Biochemist: The target is a GFA family protein: MSRQFIHEGHCACGAVRVRVFAEPNEVNLCHCMTCRRIHGAPFGVYAIFARDAVEVSGDTIGWESSATGRRHHCPTCGSPVYLAFDGVPEIEVPTGIFDEIGLYPPEYEIWRDTAEPWHDAQGRPRYVRSRPQ

The starting binder is a nanobody: EVQLVESGGGLVQPGGSLRLSCVGSGRGFGDYIVGWYRQAPGQEPEFLARISPIGRTLYADSVKGRFTISRDLAKSTVYLQMDYLKPEDTAVYYCNALAGGPGLAAWGQGTQVTVSS

Predicted starting complex, target first:
Amino acid sequence: MSRQFIHEGHCACGAVRVRVFAEPNEVNLCHCMTCRRIHGAPFGVYAIFARDAVEVSGDTIGWESSATGRRHHCPTCGSPVYLAFDGVPEIEVPTGIFDEIGLYPPEYEIWRDTAEPWHDAQGRPRYVRSRPQ
Amino acid sequence: EVQLVESGGGLVQPGGSLRLSCVGSGRGFGDYIVGWYRQAPGQEPEFLARISPIGRTLYADSVKGRFTISRDLAKSTVYLQMDYLKPEDTAVYYCNALAGGPGLAAWGQGTQVTVSS
Repeated sequence: MSRQFIHEGHCACGAVRVRVFAEPNEVNLCHCMTCRRIHGAPFGVYAIFARDAVEVSGDTIGWESSATGRRHHCPTCGSPVYLAFDGVPEIEVPTGIFDEIGLYPPEYEIWRDTAEPWHDAQGRPRYVRSRPQ
Repeated sequence: EVQLVESGGGLVQPGGSLRLSCVGSGRGFGDYIVGWYRQAPGQEPEFLARISPIGRTLYADSVKGRFTISRDLAKSTVYLQMDYLKPEDTAVYYCNALAGGPGLAAWGQGTQVTVSS
């Protein structure tokens, strides 16, 4: 019997699917130049989950983006699908792949010095506590 | 570009305590999720703990309850408080920038911790 997922998403072409079975530990919005380039967009938004709470189906291509980090993309359409770090029991999913709109509002923003000048942070601070510890 | 320097290692008896420091310099240190790892000779690096810009922490099971990660944003420093140290905690300890920005291409030199009587 299949484990019931809470939400799902997929890459642009559908070849890679993501299902999540718990709420994220954190959600952030990153303006750094790497996130801008990876997404072809002015920022990236990432929901960080316990690794065992996320199921990824389909093949991905991994790029070693740092000493410990690997960014995974769909080999067909190029969509970024997840980011993981060696030994860390978490996985980061770009929130744009989820089917439902509005799921994961960012709790804080980082690298604001490379944010587009028209960006409105909507009062998001670095240290907003939105959940019990 | 962020540069991280580990310090605070040394020789300590079993049951003792040490506090390691990871001092960051350069733009954006406070924007990273910062993690601690350790590597004993002949072993793969082991993830220990990470702390996010908003102070949320995660610990590996092997150190939960004995190690505490914290950060002082004003000093651009992340700490690893290690209590009840055991001989199996002997390793070189490294900090690294995880999520929250460009990754680091290489590990730093690390700081040696030796737990021996």

Numbering sequentially along each chain, where do they meet?

Structural biologist: CDR1 covers the target's W111, CDR2 faces its acidic E26, E90 and E107, and CDR3 reaches its F85 and A67. All structures and outcomes here are computed predictions, untested by experiment.

Biochemist: Binder G103 grazes target S66, and L104 shares a backbone hydrogen bond with target A67. Would G103D with L104N be expected to raise or lower binding?

Structural biologist: Lower it, most likely, so the start remains the running best. N104 trades that bond for contact with target W111, while D103 finds little to engage, perhaps a poor exchange.

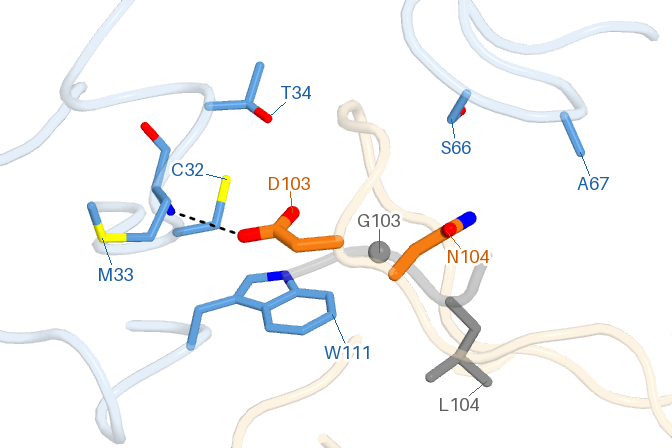
G103D and L104N near target T34, A67 and W111, with old side chains gray, new ones orange and target residues blue. Only one of the repeated predictions is pictured each time, with dashes for its possible hydrogen bonds; the text counts only contacts that most of the models share.

Biochemist: G28 brushes target W111; P53 rests against target Y108 and I110. Does G28E with P53I weaken or strengthen predicted binding?

Structural biologist: Weakens it greatly, in the model. E28 reaches target S130 and I53 adds target Y127, so the contacts don't explain the drop.

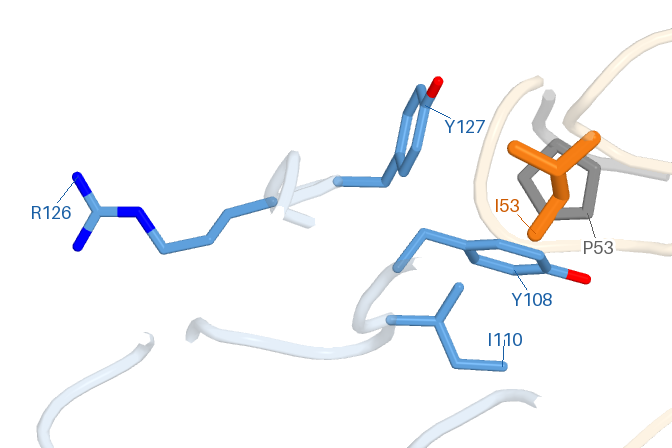
P53I beside target Y108, I110 and Y127.

Biochemist: G30 has no steady partner, I54 meets target Y108, and G103 skims target S66. Where does the G30E, I54T, G103M candidate land?

Structural biologist: Below the running best, as modelled. T54 keeps its partner and M103 finds target M33, but the pose shifts and P53 leaves target I110, possibly the cost.

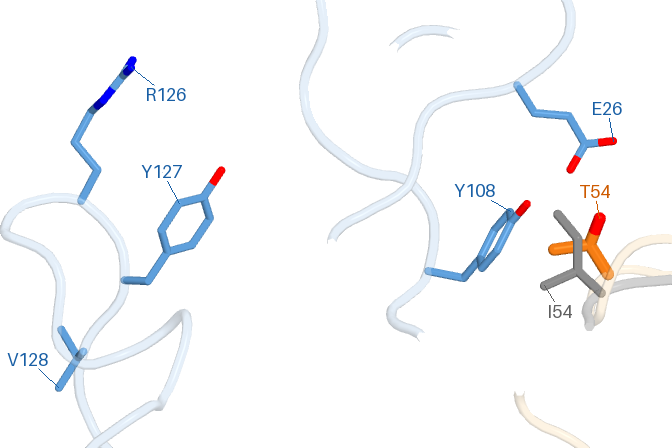
I54T near target E26 and Y108.

Biochemist: G30 is free, G101 lightly contacts target C30, C32 and W111, and L104 bonds to target A67. Would G30D, G101R and L104H be expected to raise or lower binding?

Structural biologist: Lower it, most likely. R101 and H104 both lean on target W111, but the A67 bond disappears; the larger residues may rearrange the loop.

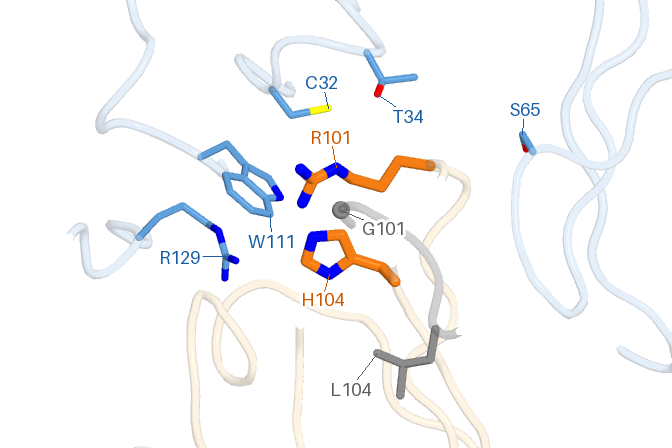
G101R and L104H near target C32, S65 and W111.

Biochemist: G28 and A105 only brush target W111 and A67, respectively. Does G28N with A105G weaken or strengthen modelled binding?

Structural biologist: Strengthens it, by prediction, and both carry forward. N28 settles against target W111, and in the shifted pose binder N96 hydrogen-bonds to target T68 while L98 gains target V88. Either substitution could be responsible.

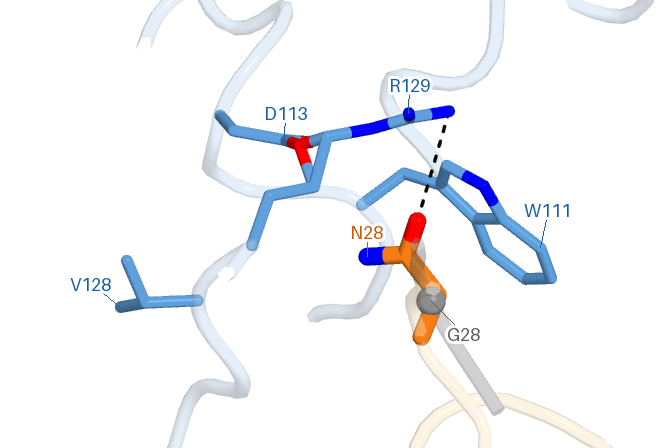
G28N beside target W111 and D113.

Biochemist: With N28 on target W111 and L104 bonded to target A67, where does N28G with L104E land?

Structural biologist: Far below the running best, as computed. Both interactions fade, and glutamate may pay for shedding water without gaining a salt bridge.

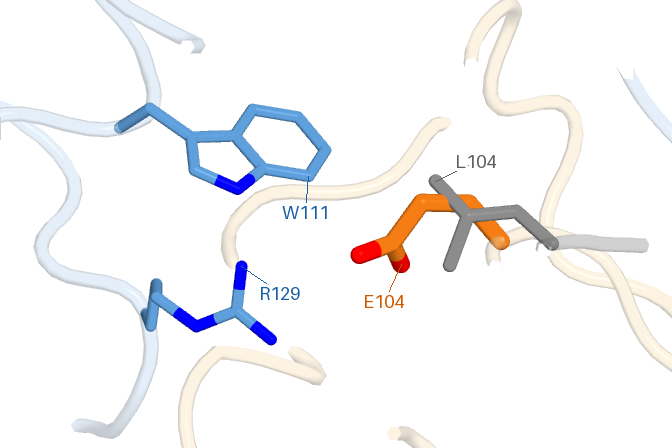
L104E near target W111 and R129.

Biochemist: S52 hydrogen-bonds to target E26, I54 contacts target E26 and Y108, and A97 grazes target T68. Would S52R, I54T and A97G be expected to raise or lower binding?

Structural biologist: Lower it, the prediction says. R52 pairs with target E26, E90 and E92, but binder R50 and R56 each lose an existing salt bridge. The arginines may compete.

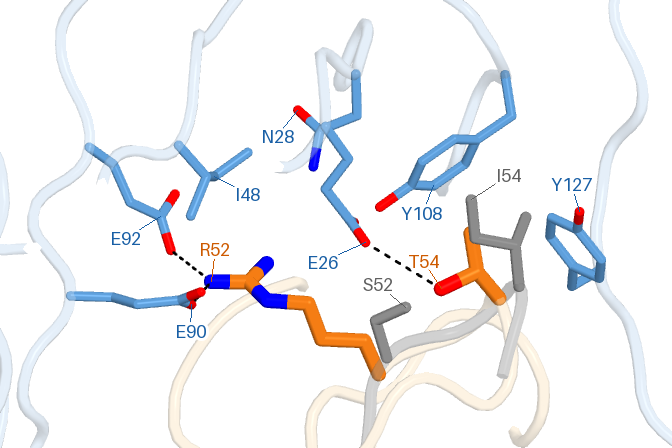
S52R and I54T among target E26, E90, E92 and Y108.

Biochemist: A99's backbone bonds to target S66, and G100's to target S65 and R71. Does A99W with G100E weaken or strengthen computed binding?

Structural biologist: Sharply weakens predicted binding. Those bonds give way to glancing contacts, suggesting this stretch cannot seat both bulky side chains.

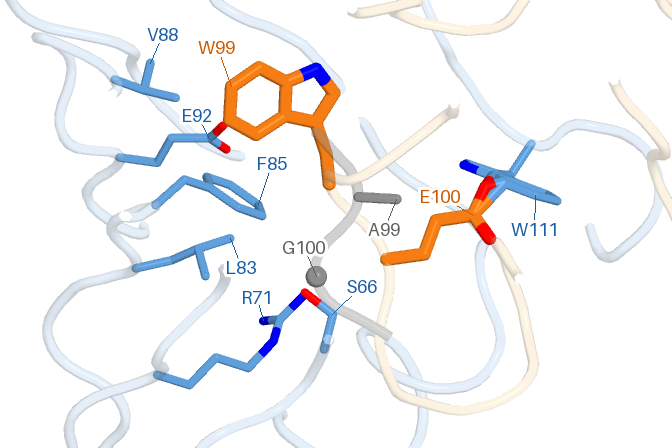
A99W and G100E near target S66, R71 and F85.

Biochemist: R56 engages target N25, E26 and E107, while L104 holds target A67. Where does R56G with L104V land?

Structural biologist: Below the running best, computationally. Valine preserves the backbone bond, so the likelier cost is losing arginine's hydrogen bond and salt bridge.

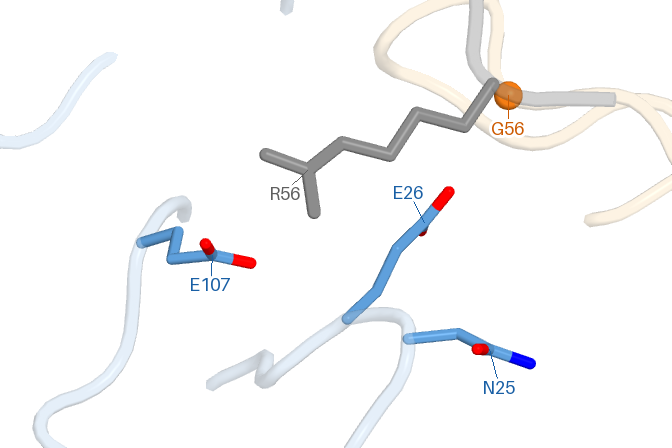
R56G beside target N25, E26 and E107.

Biochemist: R27 lacks a steady partner, G101 skims target T34, S65 and S66, and P102 meets target T34 and W63. Would R27Y, G101D and P102D be predicted to raise or lower binding?

Structural biologist: Lower it substantially, as modelled. The aspartates make new hydrogen bonds, but binder N28 leaves target W111 and D31 leaves target I110. CDR3's gains may come at CDR1's expense.

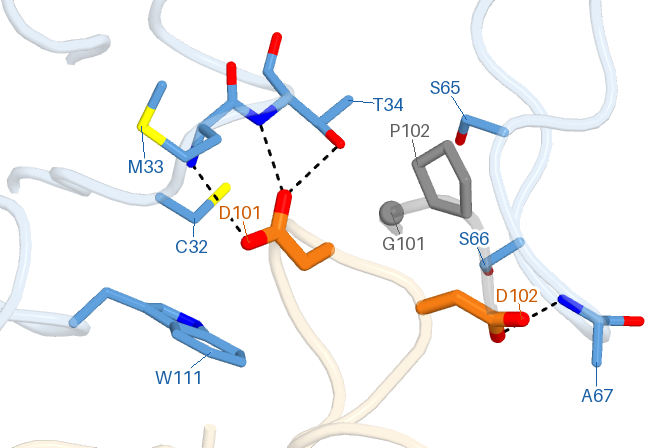
G101D and P102D near target M33, T34 and A67.

Biochemist: L98 lies against target F85 and V88, with G101 loosely beside target T34. Does L98G with G101N weaken or strengthen modelled binding?

Structural biologist: A large weakening is predicted. N101 reaches target C32, but glycine cannot replace leucine's hydrophobic contact, which probably matters, and CDR1 loses contacts too.

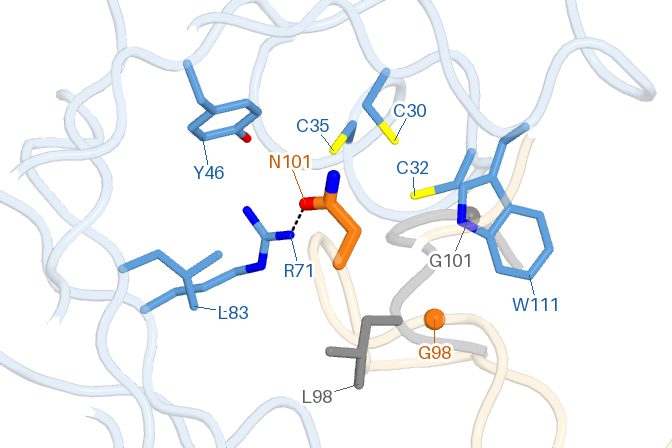
L98G and G101N near target C32, Y46 and W111.

Biochemist: D31 touches target I110, W111 and Y127 and bonds to W111's backbone; Y32 also meets that tryptophan. Where does D31L with Y32N land?

Structural biologist: Below the running best, by prediction. Both replacements merely graze the target, and leucine's side chain cannot hydrogen-bond, plausibly loosening CDR1.

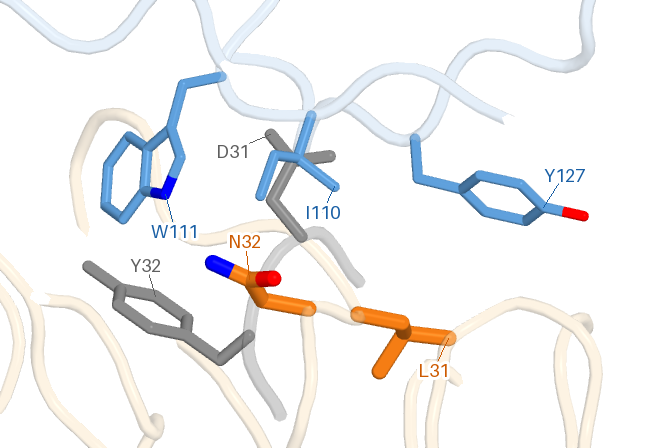
D31L and Y32N beside target I110, W111 and Y127.

Biochemist: R50 forms salt bridges with target E26 and E90; G100 bonds to target S65 and R71. Would R50Y with G100M be predicted to raise or lower binding?

Structural biologist: Lower is the expectation. M100 nestles among target C30, C35, Y46 and L83, and Y50 hydrogen-bonds to target E90, but the lost charge pairing may outweigh both.

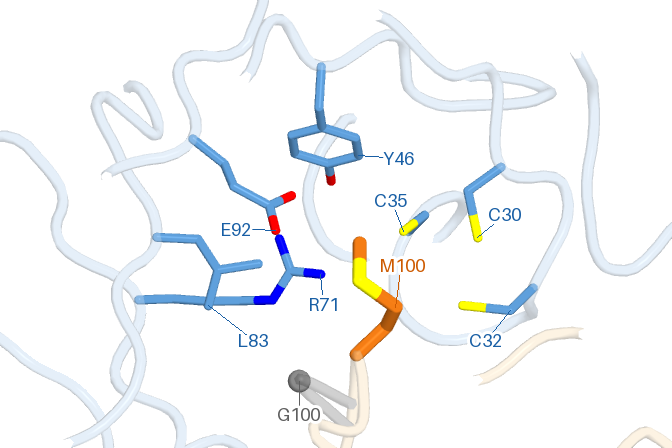
G100M among target C30, C35, Y46 and L83.

Biochemist: P53 contacts target Y108 and I110, L58 target P89 and E90, and P102 target T34 and W63. Do P53R, L58M and P102E weaken or strengthen predicted binding?

Structural biologist: Weaken it, as computed. M58 keeps its partners, R53 retains only target Y108, and E102 moves to target C32. Lost CDR3 backbone bonds to target S65 and S66 may contribute.

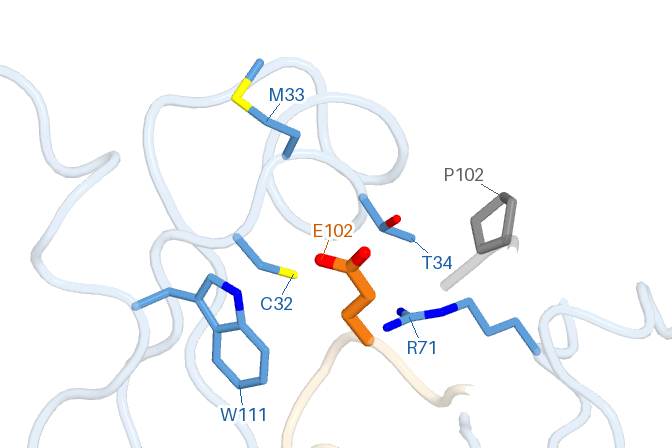
P102E near target C32, T34 and W111.

Biochemist: With D31 on target W111, G100 on target S65 and R71, and P102 on target T34, where does the D31I, G100Q, P102S candidate land?

Structural biologist: Below the running best, in the model. Q100 reaches target I48 and E92, and S102 bonds to target R71, but binder N28 and Y32 leave target W111, perhaps outweighing those gains.

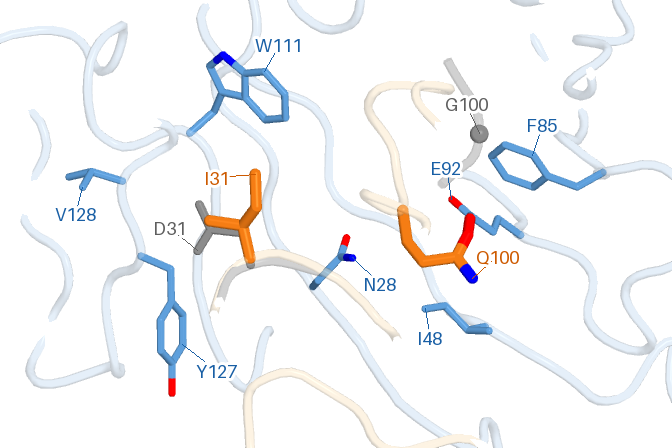
D31I and G100Q near target I48, E92 and W111.

Biochemist: G101 brushes target T34, S65 and S66, P102 meets target T34 and W63, and G105 grazes target A67 and T68. Would G101P, P102A and G105I be expected to raise or lower binding?

Structural biologist: Raise it, the prediction says, and all three carry forward. The pose shifts: P101 tucks against target C30, Y46 and I110, its backbone bonding to target R71. A102 meets target C32 and W111, and I105 covers target F85. Better hydrophobic fit seems plausible, though no substitution is isolated.

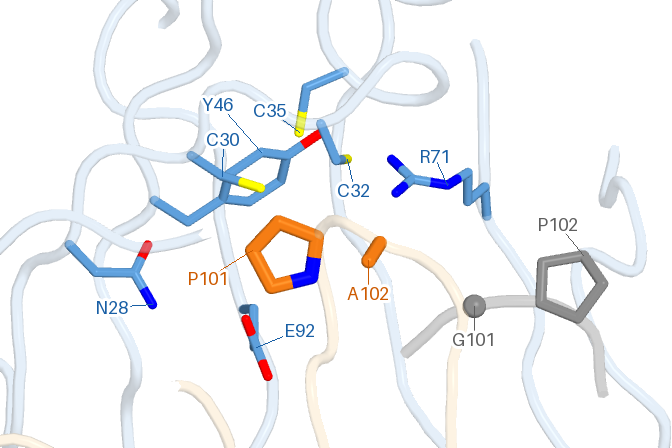
G101P and P102A among target C30, C32, Y46 and R71.

Biochemist: G30 now skims target Y127, S52 bonds to target E26, and G103 brushes target S65, S66, R71 and F85. Do G30F, S52T and G103I weaken or strengthen predicted binding?

Structural biologist: Weaken it severely, as modelled. T52 keeps the bond and I103 finds target C32 and T34, but F30 has no steady partner. The shifted pose costs CDR1 contacts with target I110 and W111, a possible cause.

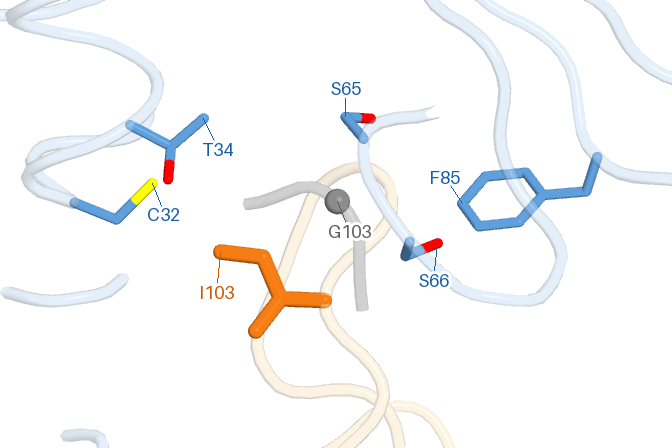
G103I near target C32, T34 and F85.

Biochemist: Which design is best overall?

Structural biologist: The one carrying G28N, G101P, P102A and A105I relative to the start. It is predicted to be far better, with a confidently modelled interface: EVQLVESGGGLVQPGGSLRLSCVGSGRNFGDYIVGWYRQAPGQEPEFLARISPIGRTLYADSVKGRFTISRDLAKSTVYLQMDYLKPEDTAVYYCNALAGPAGLIAWGQGTQVTVSS

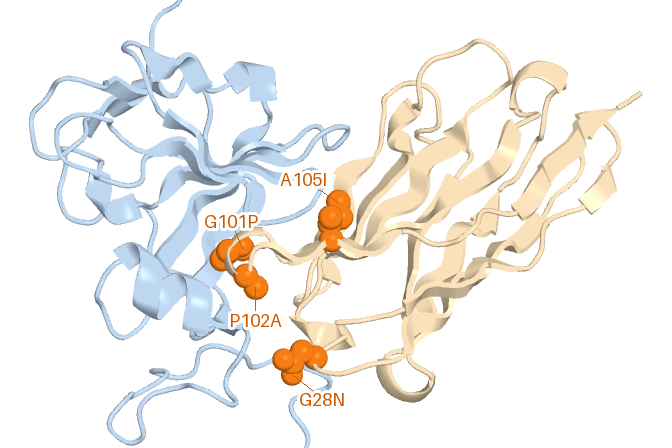
The final complex, with the target pale blue, the binder pale orange and changed side chains as orange spheres.

Biochemist: What does this target want from a binder?

Structural biologist: The predictions favor surrounding target W111 with the binder's polar N28, hydrogen-bonding D31 and aromatic Y32. In CDR2, they favor arginines at 50 and 56 and a small hydroxyl at 52 for the acidic patch, with nonpolar P53 and I54 against target Y108. In CDR3, they favor compact residues from 99 to 103, including proline at 101, flanked by hydrophobic L98 and I105 on target F85.

They disfavor candidates that put acids in CDR3, enlarge G100, crowd in another CDR2 arginine, or gain contacts by dislodging CDR1. Because the substitutions come in groups, each single-position preference remains an inference.